Engineer: The target is a putative pre-16S rRNA nuclease from the Microgenomates group, possibly one domain of it: MKQYLCIDYGTVRVGTAMNIETFAEPLAVFPTDRATENIQALIQTRKVDVVLIGIPDGRIAEQARMFLSTLQSFSYTHPVKWVEVDESLSSVEAHRMKKMKRGDKKIDAIAAALLLQEYLDTLPKD

The starting design is a 94-residue minibinder: PRFERISREERAEILRELIRILKELKAESKDPEVREEIAELIVFLERYRDPDEYVLYPLERLVRRMLRRDPREAERIGEALGRFFVRRFGRARQ

Computed backbone of the complex, before any changes:
Amino acid sequence: MKQYLCIDYGTVRVGTAMNIETFAEPLAVFPTDRATENIQALIQTRKVDVVLIGIPDGRIAEQARMFLSTLQSFSYTHPVKWVEVDESLSSVEAHRMKKMKRGDKKIDAIAAALLLQEYLDTLPKD
Amino acid sequence: PRFERISREERAEILRELIRILKELKAESKDPEVREEIAELIVFLERYRDPDEYVLYPLERLVRRMLRRDPREAERIGEALGRFFVRRFGRARQ
């Protein structure tokens, strides 16, 4: 199974998730102003094959794509595929996130994991 | 379920019991694809380092996928998981 990293971009915090086999798991949350270096390091050390980034609607989309462009500008020791994913998750999953009474950081990593799981579910079985 | 209100030790016990239930459900299934999906979920849960309420999402995903493939299996799996969560969280949720 290829290694996938999904990024849930936000203006304050960036959530991440990676796969274990065909399942997504929430990983880390970074402050946005420190996320580029941390995520570049994740891609390198985990040998990430595919990076997904959720592109939100509206003005944040431009910021998310600039963030993506910055990540793409780094040199990696292995090939990396870049995929933009639509953040329009099912309304049920978004509603569940609003009802969770956890710290804000877990919410962002869970959002990344839900985005990643949707993508993994579209892949052909091996 | 409110995983944040229970101890780390209790969360680990819940995960171990959930894995036991999934292993039983897998053994009772005669459909190879259902058995493989349950097996992959078990591997995921065994590797999930910090059990929290996120584990509910893969479980609901399993039931949802089974509903499309085999409604009787979905009902069996969903009822077993539902009984487990009522047993572990029923009265404690008050």

How does it sit?

Analyst: Every structure and binding effect we discuss is computed, not measured. Binder helix 2 lies along the target's strands and loop from Ile20 to Pro26. Binder helix 3 meets that stretch too, along with the target's helical Ile110, Ala113, Leu114, Gln117 and Asp121.

Engineer: Binder Tyr57 rests on target Leu114. What does methionine in place of Tyr57 do?

Analyst: It comes out behind the start in the prediction. Methionine still meets that leucine, but binder Asp50 loses its salt bridge to target Lys106. A broad ring may suit this surface better than a flexible chain.

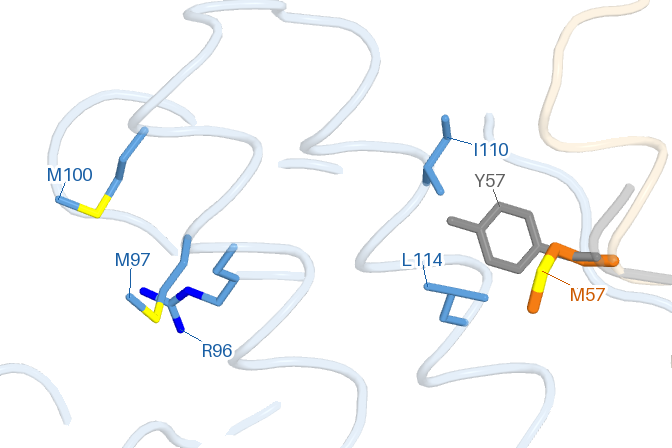
Methionine (orange) in place of binder Tyr57 (gray), with target residues including Met97 and Leu114 in blue. These views use one predicted model apiece and draw its polar contacts as dashes; the description keeps to bonds found in a majority of the models.

Engineer: What about leucine in place of Tyr48, asparagine in place of Asp50, isoleucine in place of Glu53 and lysine in place of Arg61? On the target, the tyrosine touches Glu25 and Pro26, the aspartate pairs with Lys106, the glutamate grazes Met100, and the arginine meets Gln117 and Asp121.

Analyst: That design falls far behind, with no reliable placement. Several contacts are disturbed together, so no single mutation takes the blame.

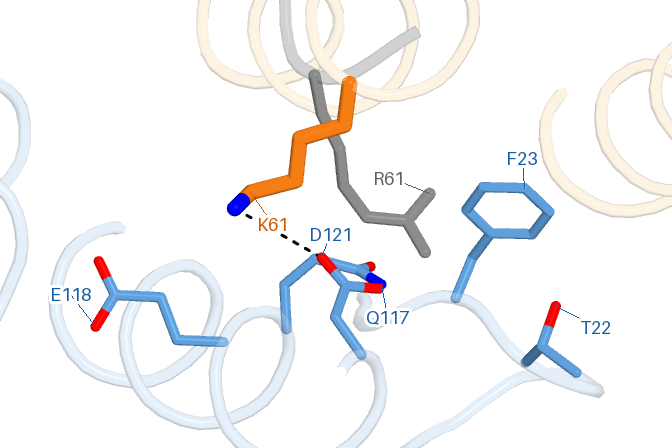
Lysine in place of binder Arg61, near target Gln117 and Asp121.

Engineer: And serine in place of Pro1, aspartate in place of Glu53, isoleucine in place of Val55 and glutamate in place of Arg91? Apart from that graze of target Met100, none has a steady contact.

Analyst: This comes out ahead, and all four carry forward. Binder Ser1 just brushes target Lys101, the others make no lasting contact, and binder Asp50 loses its salt bridge. The contacts don't explain the gain.

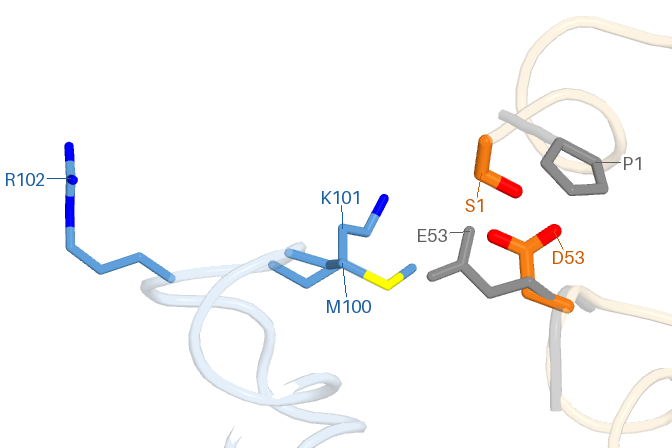
Aspartate in place of binder Glu53 and serine in place of Pro1, with target Met100, Lys101 and Arg102.

Engineer: Binder Phe44 lies against target Ile20, Phe23 and Glu25. How does lysine in place of Phe44 fare?

Analyst: The prediction puts it far behind the best design so far and cannot place it confidently. A charged chain is probably a poor substitute for a ring on this largely nonpolar patch.

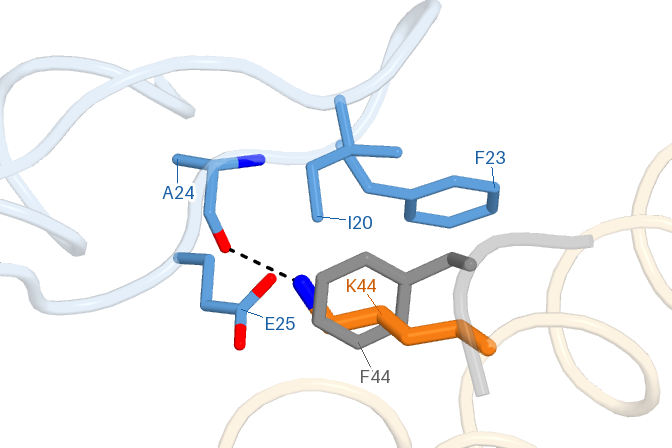
Lysine in place of binder Phe44, beside target Ile20, Phe23 and Glu25.

Engineer: Consider arginine in place of Lys26, histidine in place of Arg47, methionine in place of Tyr57 and leucine in place of Arg64. Binder Arg47 touches target Ile20 and pairs with target Glu21, the tyrosine meets target Leu114, and the others lack steady contacts.

Analyst: It lands far behind, its position uncertain. Losing the salt bridge may add to the methionine's earlier cost, but the effects can't be separated.

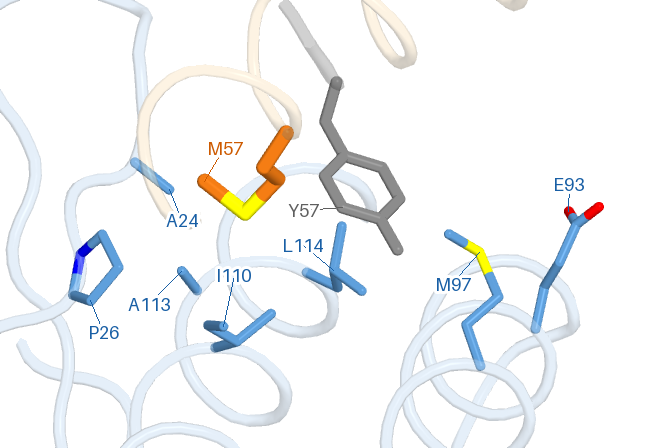
Methionine in place of binder Tyr57, with target Met97, Ile110 and Leu114.

Engineer: Binder Asp52 forms a salt bridge with target Lys106. What about asparagine in place of Asp52?

Analyst: That comes out behind. Asparagine hardly reaches the lysine, and since its size is similar, the missing charge is the likely cause.

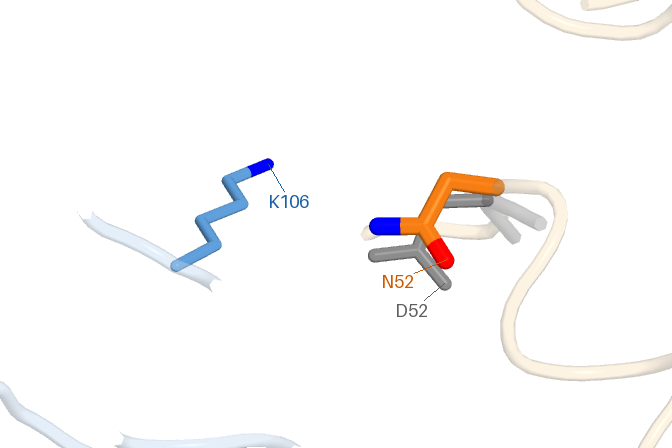
Asparagine in place of binder Asp52, near target Lys106.

Engineer: Take proline in place of Glu40, arginine in place of Leu41, glycine in place of Phe44 and glutamate in place of Arg61. On the target, the originals respectively hydrogen-bond to Thr22, touch Phe23, cover the Ile20 patch, and meet Gln117 and Asp121.

Analyst: It comes out about level and isn't kept. The binder shifts: its Pro40 covers target Ile20 and Phe23, its Arg41 meets that phenylalanine, and its Val43 reaches that isoleucine. The new glycine and glutamate scarcely touch, and binder Asp52 loses its salt bridge. The fresh packing may offset the losses.

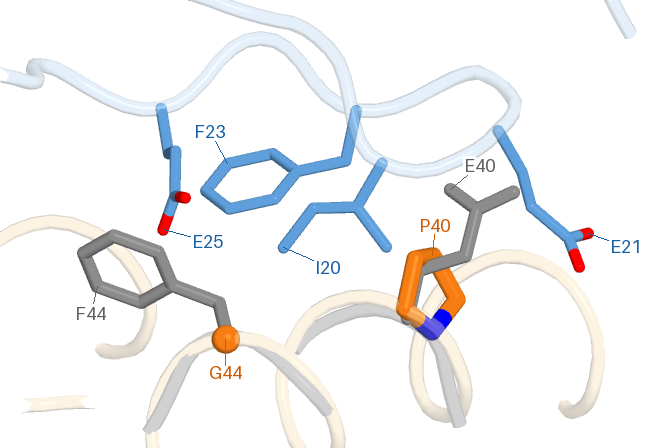
Glycine in place of binder Phe44 and proline in place of Glu40, near target Ile20 and Phe23, with the old binder laid onto the new pose.

Engineer: Binder Leu41 leans on target Phe23. What does glutamine in place of Leu41 do alone?

Analyst: It drops behind in the prediction. Glutamine only skims the ring, while binder Glu40 trades its hydrogen bond for contacts with target Phe23 and Lys125. Reduced nonpolar packing at the mutated site probably costs it.

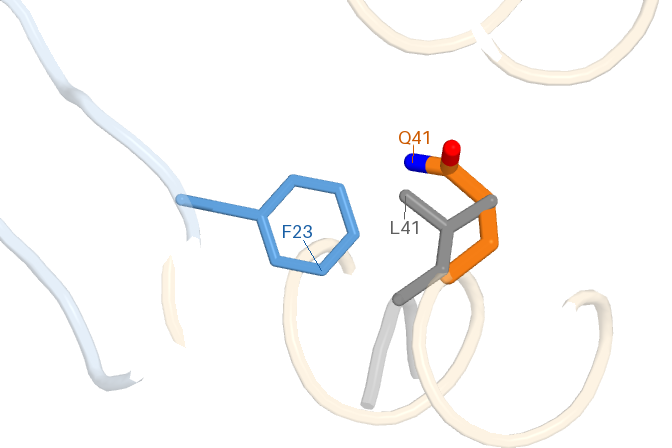
Glutamine in place of binder Leu41, beside target Phe23.

Engineer: Binder Tyr54 hydrogen-bonds to the backbone of target Ala24 and nestles among target Ala24, Pro26, Ile110 and Ala113. And glycine in place of Tyr54?

Analyst: Far behind, with no dependable pose. Glycine removes both the packing and the hydrogen bond, and may loosen the helix too.

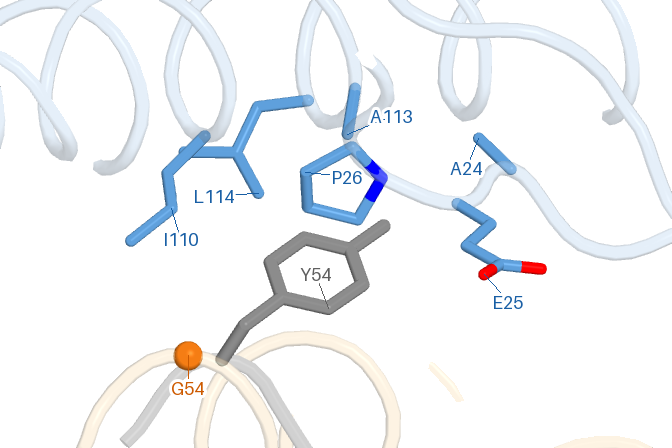
Glycine in place of binder Tyr54, with target Ala24, Pro26, Ile110 and Ala113.

Engineer: In the best design so far, binder Glu37 only grazes target Lys125. What about aspartate in place of Glu37?

Analyst: It comes out ahead and is kept. Aspartate forms a salt bridge with that lysine, and binder Glu40 settles against target Glu21 and Thr22, despite bringing like charges together. The shorter chain may position its charge better.

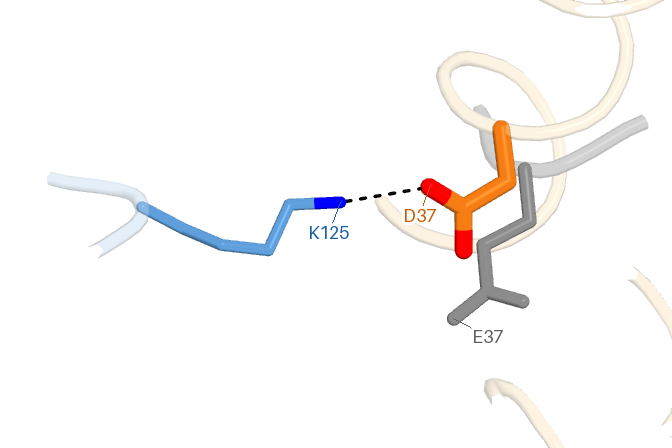
Aspartate in place of binder Glu37, near target Lys125.

Engineer: Suppose we have isoleucine in place of Arg47, tyrosine in place of Glu60, glutamine in place of Arg61 and glutamate in place of Arg65. Binder Arg47 touches target Ile20, and binder Glu60 has no steady partner. The other arginines both pair with target Asp121, and binder Arg65 also meets target Thr22 and Phe23.

Analyst: The design falls far behind and has no convincing placement. Replacing two positive charges near that aspartate, one with a negative charge, plausibly contributes.

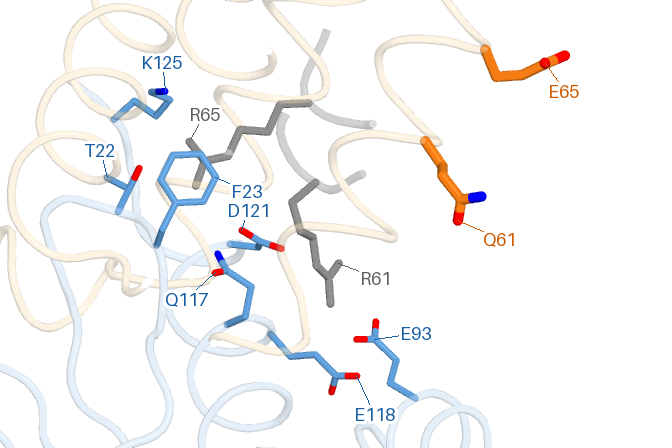
Glutamate in place of binder Arg65 and glutamine in place of Arg61, laid onto the earlier pose near target Thr22, Phe23 and Asp121.

Engineer: Binder Pro71, in helix 4, makes no steady target contact. How about arginine in place of Pro71?

Analyst: The prediction puts it behind. Arginine finds no partner either, and binder Glu40 loses its packing against target Glu21 and Thr22. No direct contact explains this.

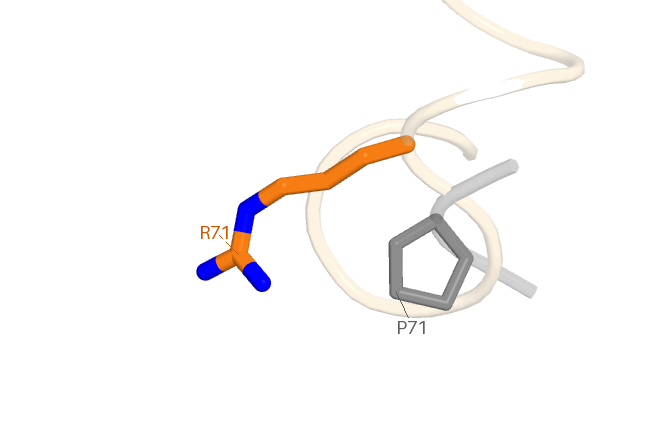
Arginine in place of binder Pro71, with no target residue close enough to draw.

Engineer: Binder Tyr57 now touches target Met97 as well as Leu114. What does methionine in place of Tyr57 do here?

Analyst: It comes out behind again. Methionine keeps only the leucine contact, and binder Glu40 leaves target Phe23. The ring's greater breadth seems useful.

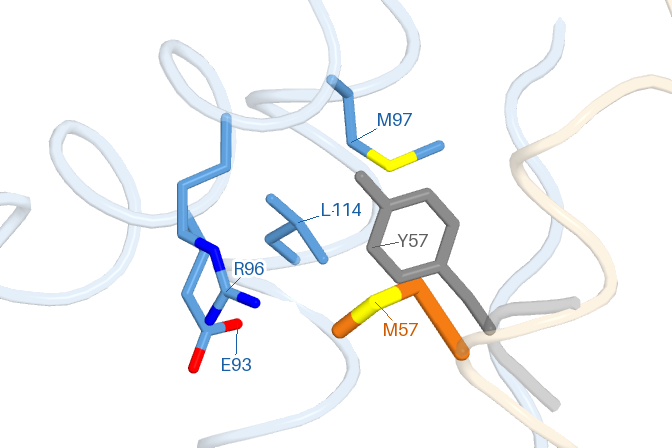
Methionine in place of binder Tyr57, near target Met97 and Leu114.

Engineer: Binder Arg61 lies against target Gln117 and pairs with target Asp121. And alanine in place of Arg61?

Analyst: That moves ahead and carries forward. Alanine touches target Phe23 and Gln117, binder Leu62 joins it at the phenylalanine, and binder Arg64 takes over the salt bridge. A small, helix-friendly residue may allow a closer fit.

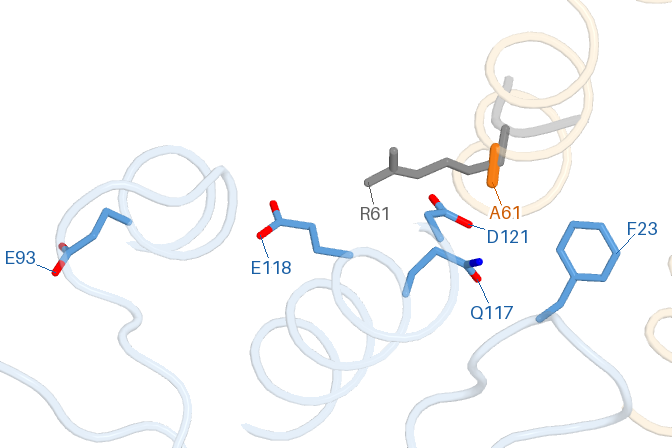
Alanine in place of binder Arg61, with target Phe23, Gln117 and Asp121.

Engineer: What about valine in place of Asp37, tyrosine in place of Glu40, tyrosine in place of Val43 and tryptophan in place of Arg47? On the target, the aspartate now just brushes Phe23 and Lys125, the glutamate spans Glu21 to Phe23, the valine touches Glu21, and the arginine touches Ile20.

Analyst: It ends up far behind, without a trustworthy pose. Three bulky aromatics may crowd the target's loop, though none is tested alone.

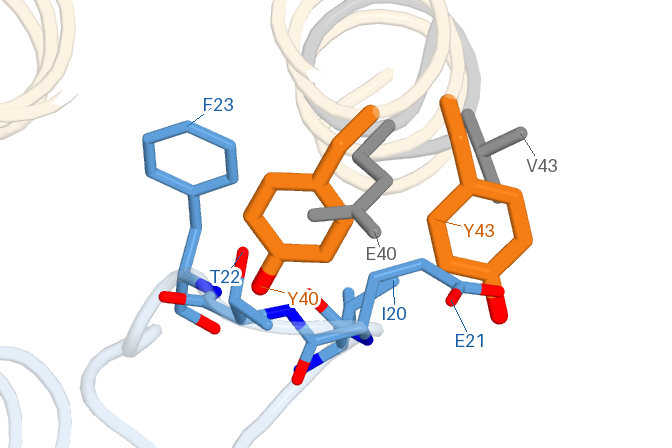
Tyrosines in place of binder Glu40 and Val43, laid onto the earlier pose beside target Ile20 through Phe23.

Engineer: And aspartate in place of Glu33, phenylalanine in place of Tyr54, glutamate in place of Leu62 and histidine in place of Arg65? On the target, the originals respectively graze Lys125, hydrogen-bond to Ala24, touch Phe23, and engage Thr22, Phe23 and Asp121.

Analyst: This comes out far behind, and its placement is unresolved. The missing hydroxyl, a charge beside target Phe23 and the lost arginine could each contribute.

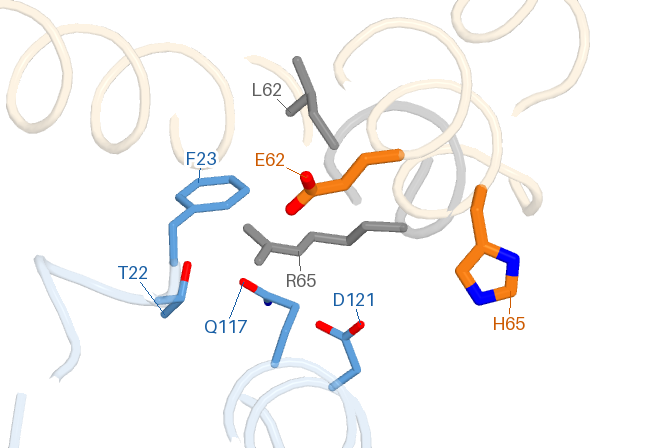
Histidine in place of binder Arg65 and glutamate in place of Leu62, laid onto the earlier pose near target Thr22, Phe23 and Asp121.

Engineer: Which design is best overall?

Analyst: The one carrying Ser1, Asp37, Asp53, Ile55, Ala61 and Glu91: SRFERISREERAEILRELIRILKELKAESKDPEVREDIAELIVFLERYRDPDDYILYPLEALVRRMLRRDPREAERIGEALGRFFVRRFGEARQ

It comes out far ahead of the start, with a confidently predicted interface.

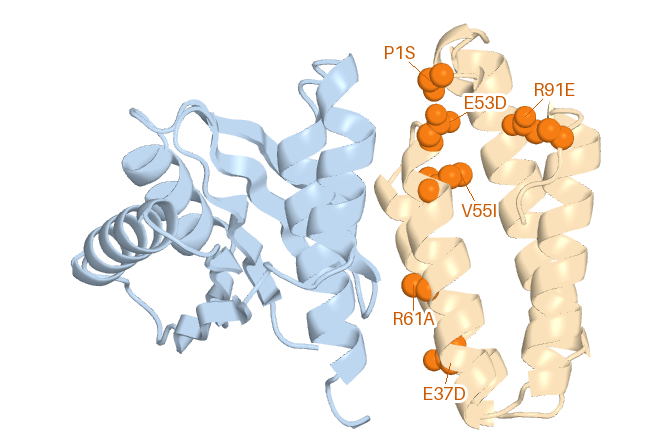
The final complex, with the target pale blue, the binder pale orange and side chains that differ from the start as orange spheres.

Engineer: So what does this target want from a binder?

Analyst: The predictions favor nonpolar cover around target Ile20 and Phe23, supplied here by binder Leu41, Phe44, Leu62 and a small Ala61, though a shifted arrangement comes out level without Phe44. They favor binder Tyr54 reaching the backbone of target Ala24, and binder Tyr57 on target Leu114. Around that core they favor complementary charges: binder Asp52 for target Lys106, and binder Arg64 and Arg65 for target Asp121. Aspartate is preferred to glutamate at binder position 37, although its salt bridge doesn't persist.

They disfavor lone polar substitutions in the nonpolar patch, removing either of those tyrosine rings, and neutralizing binder Asp52. Less certainly, since those mutations come in groups, they disfavor crowding the target's loop or stripping positive charge from around target Asp121.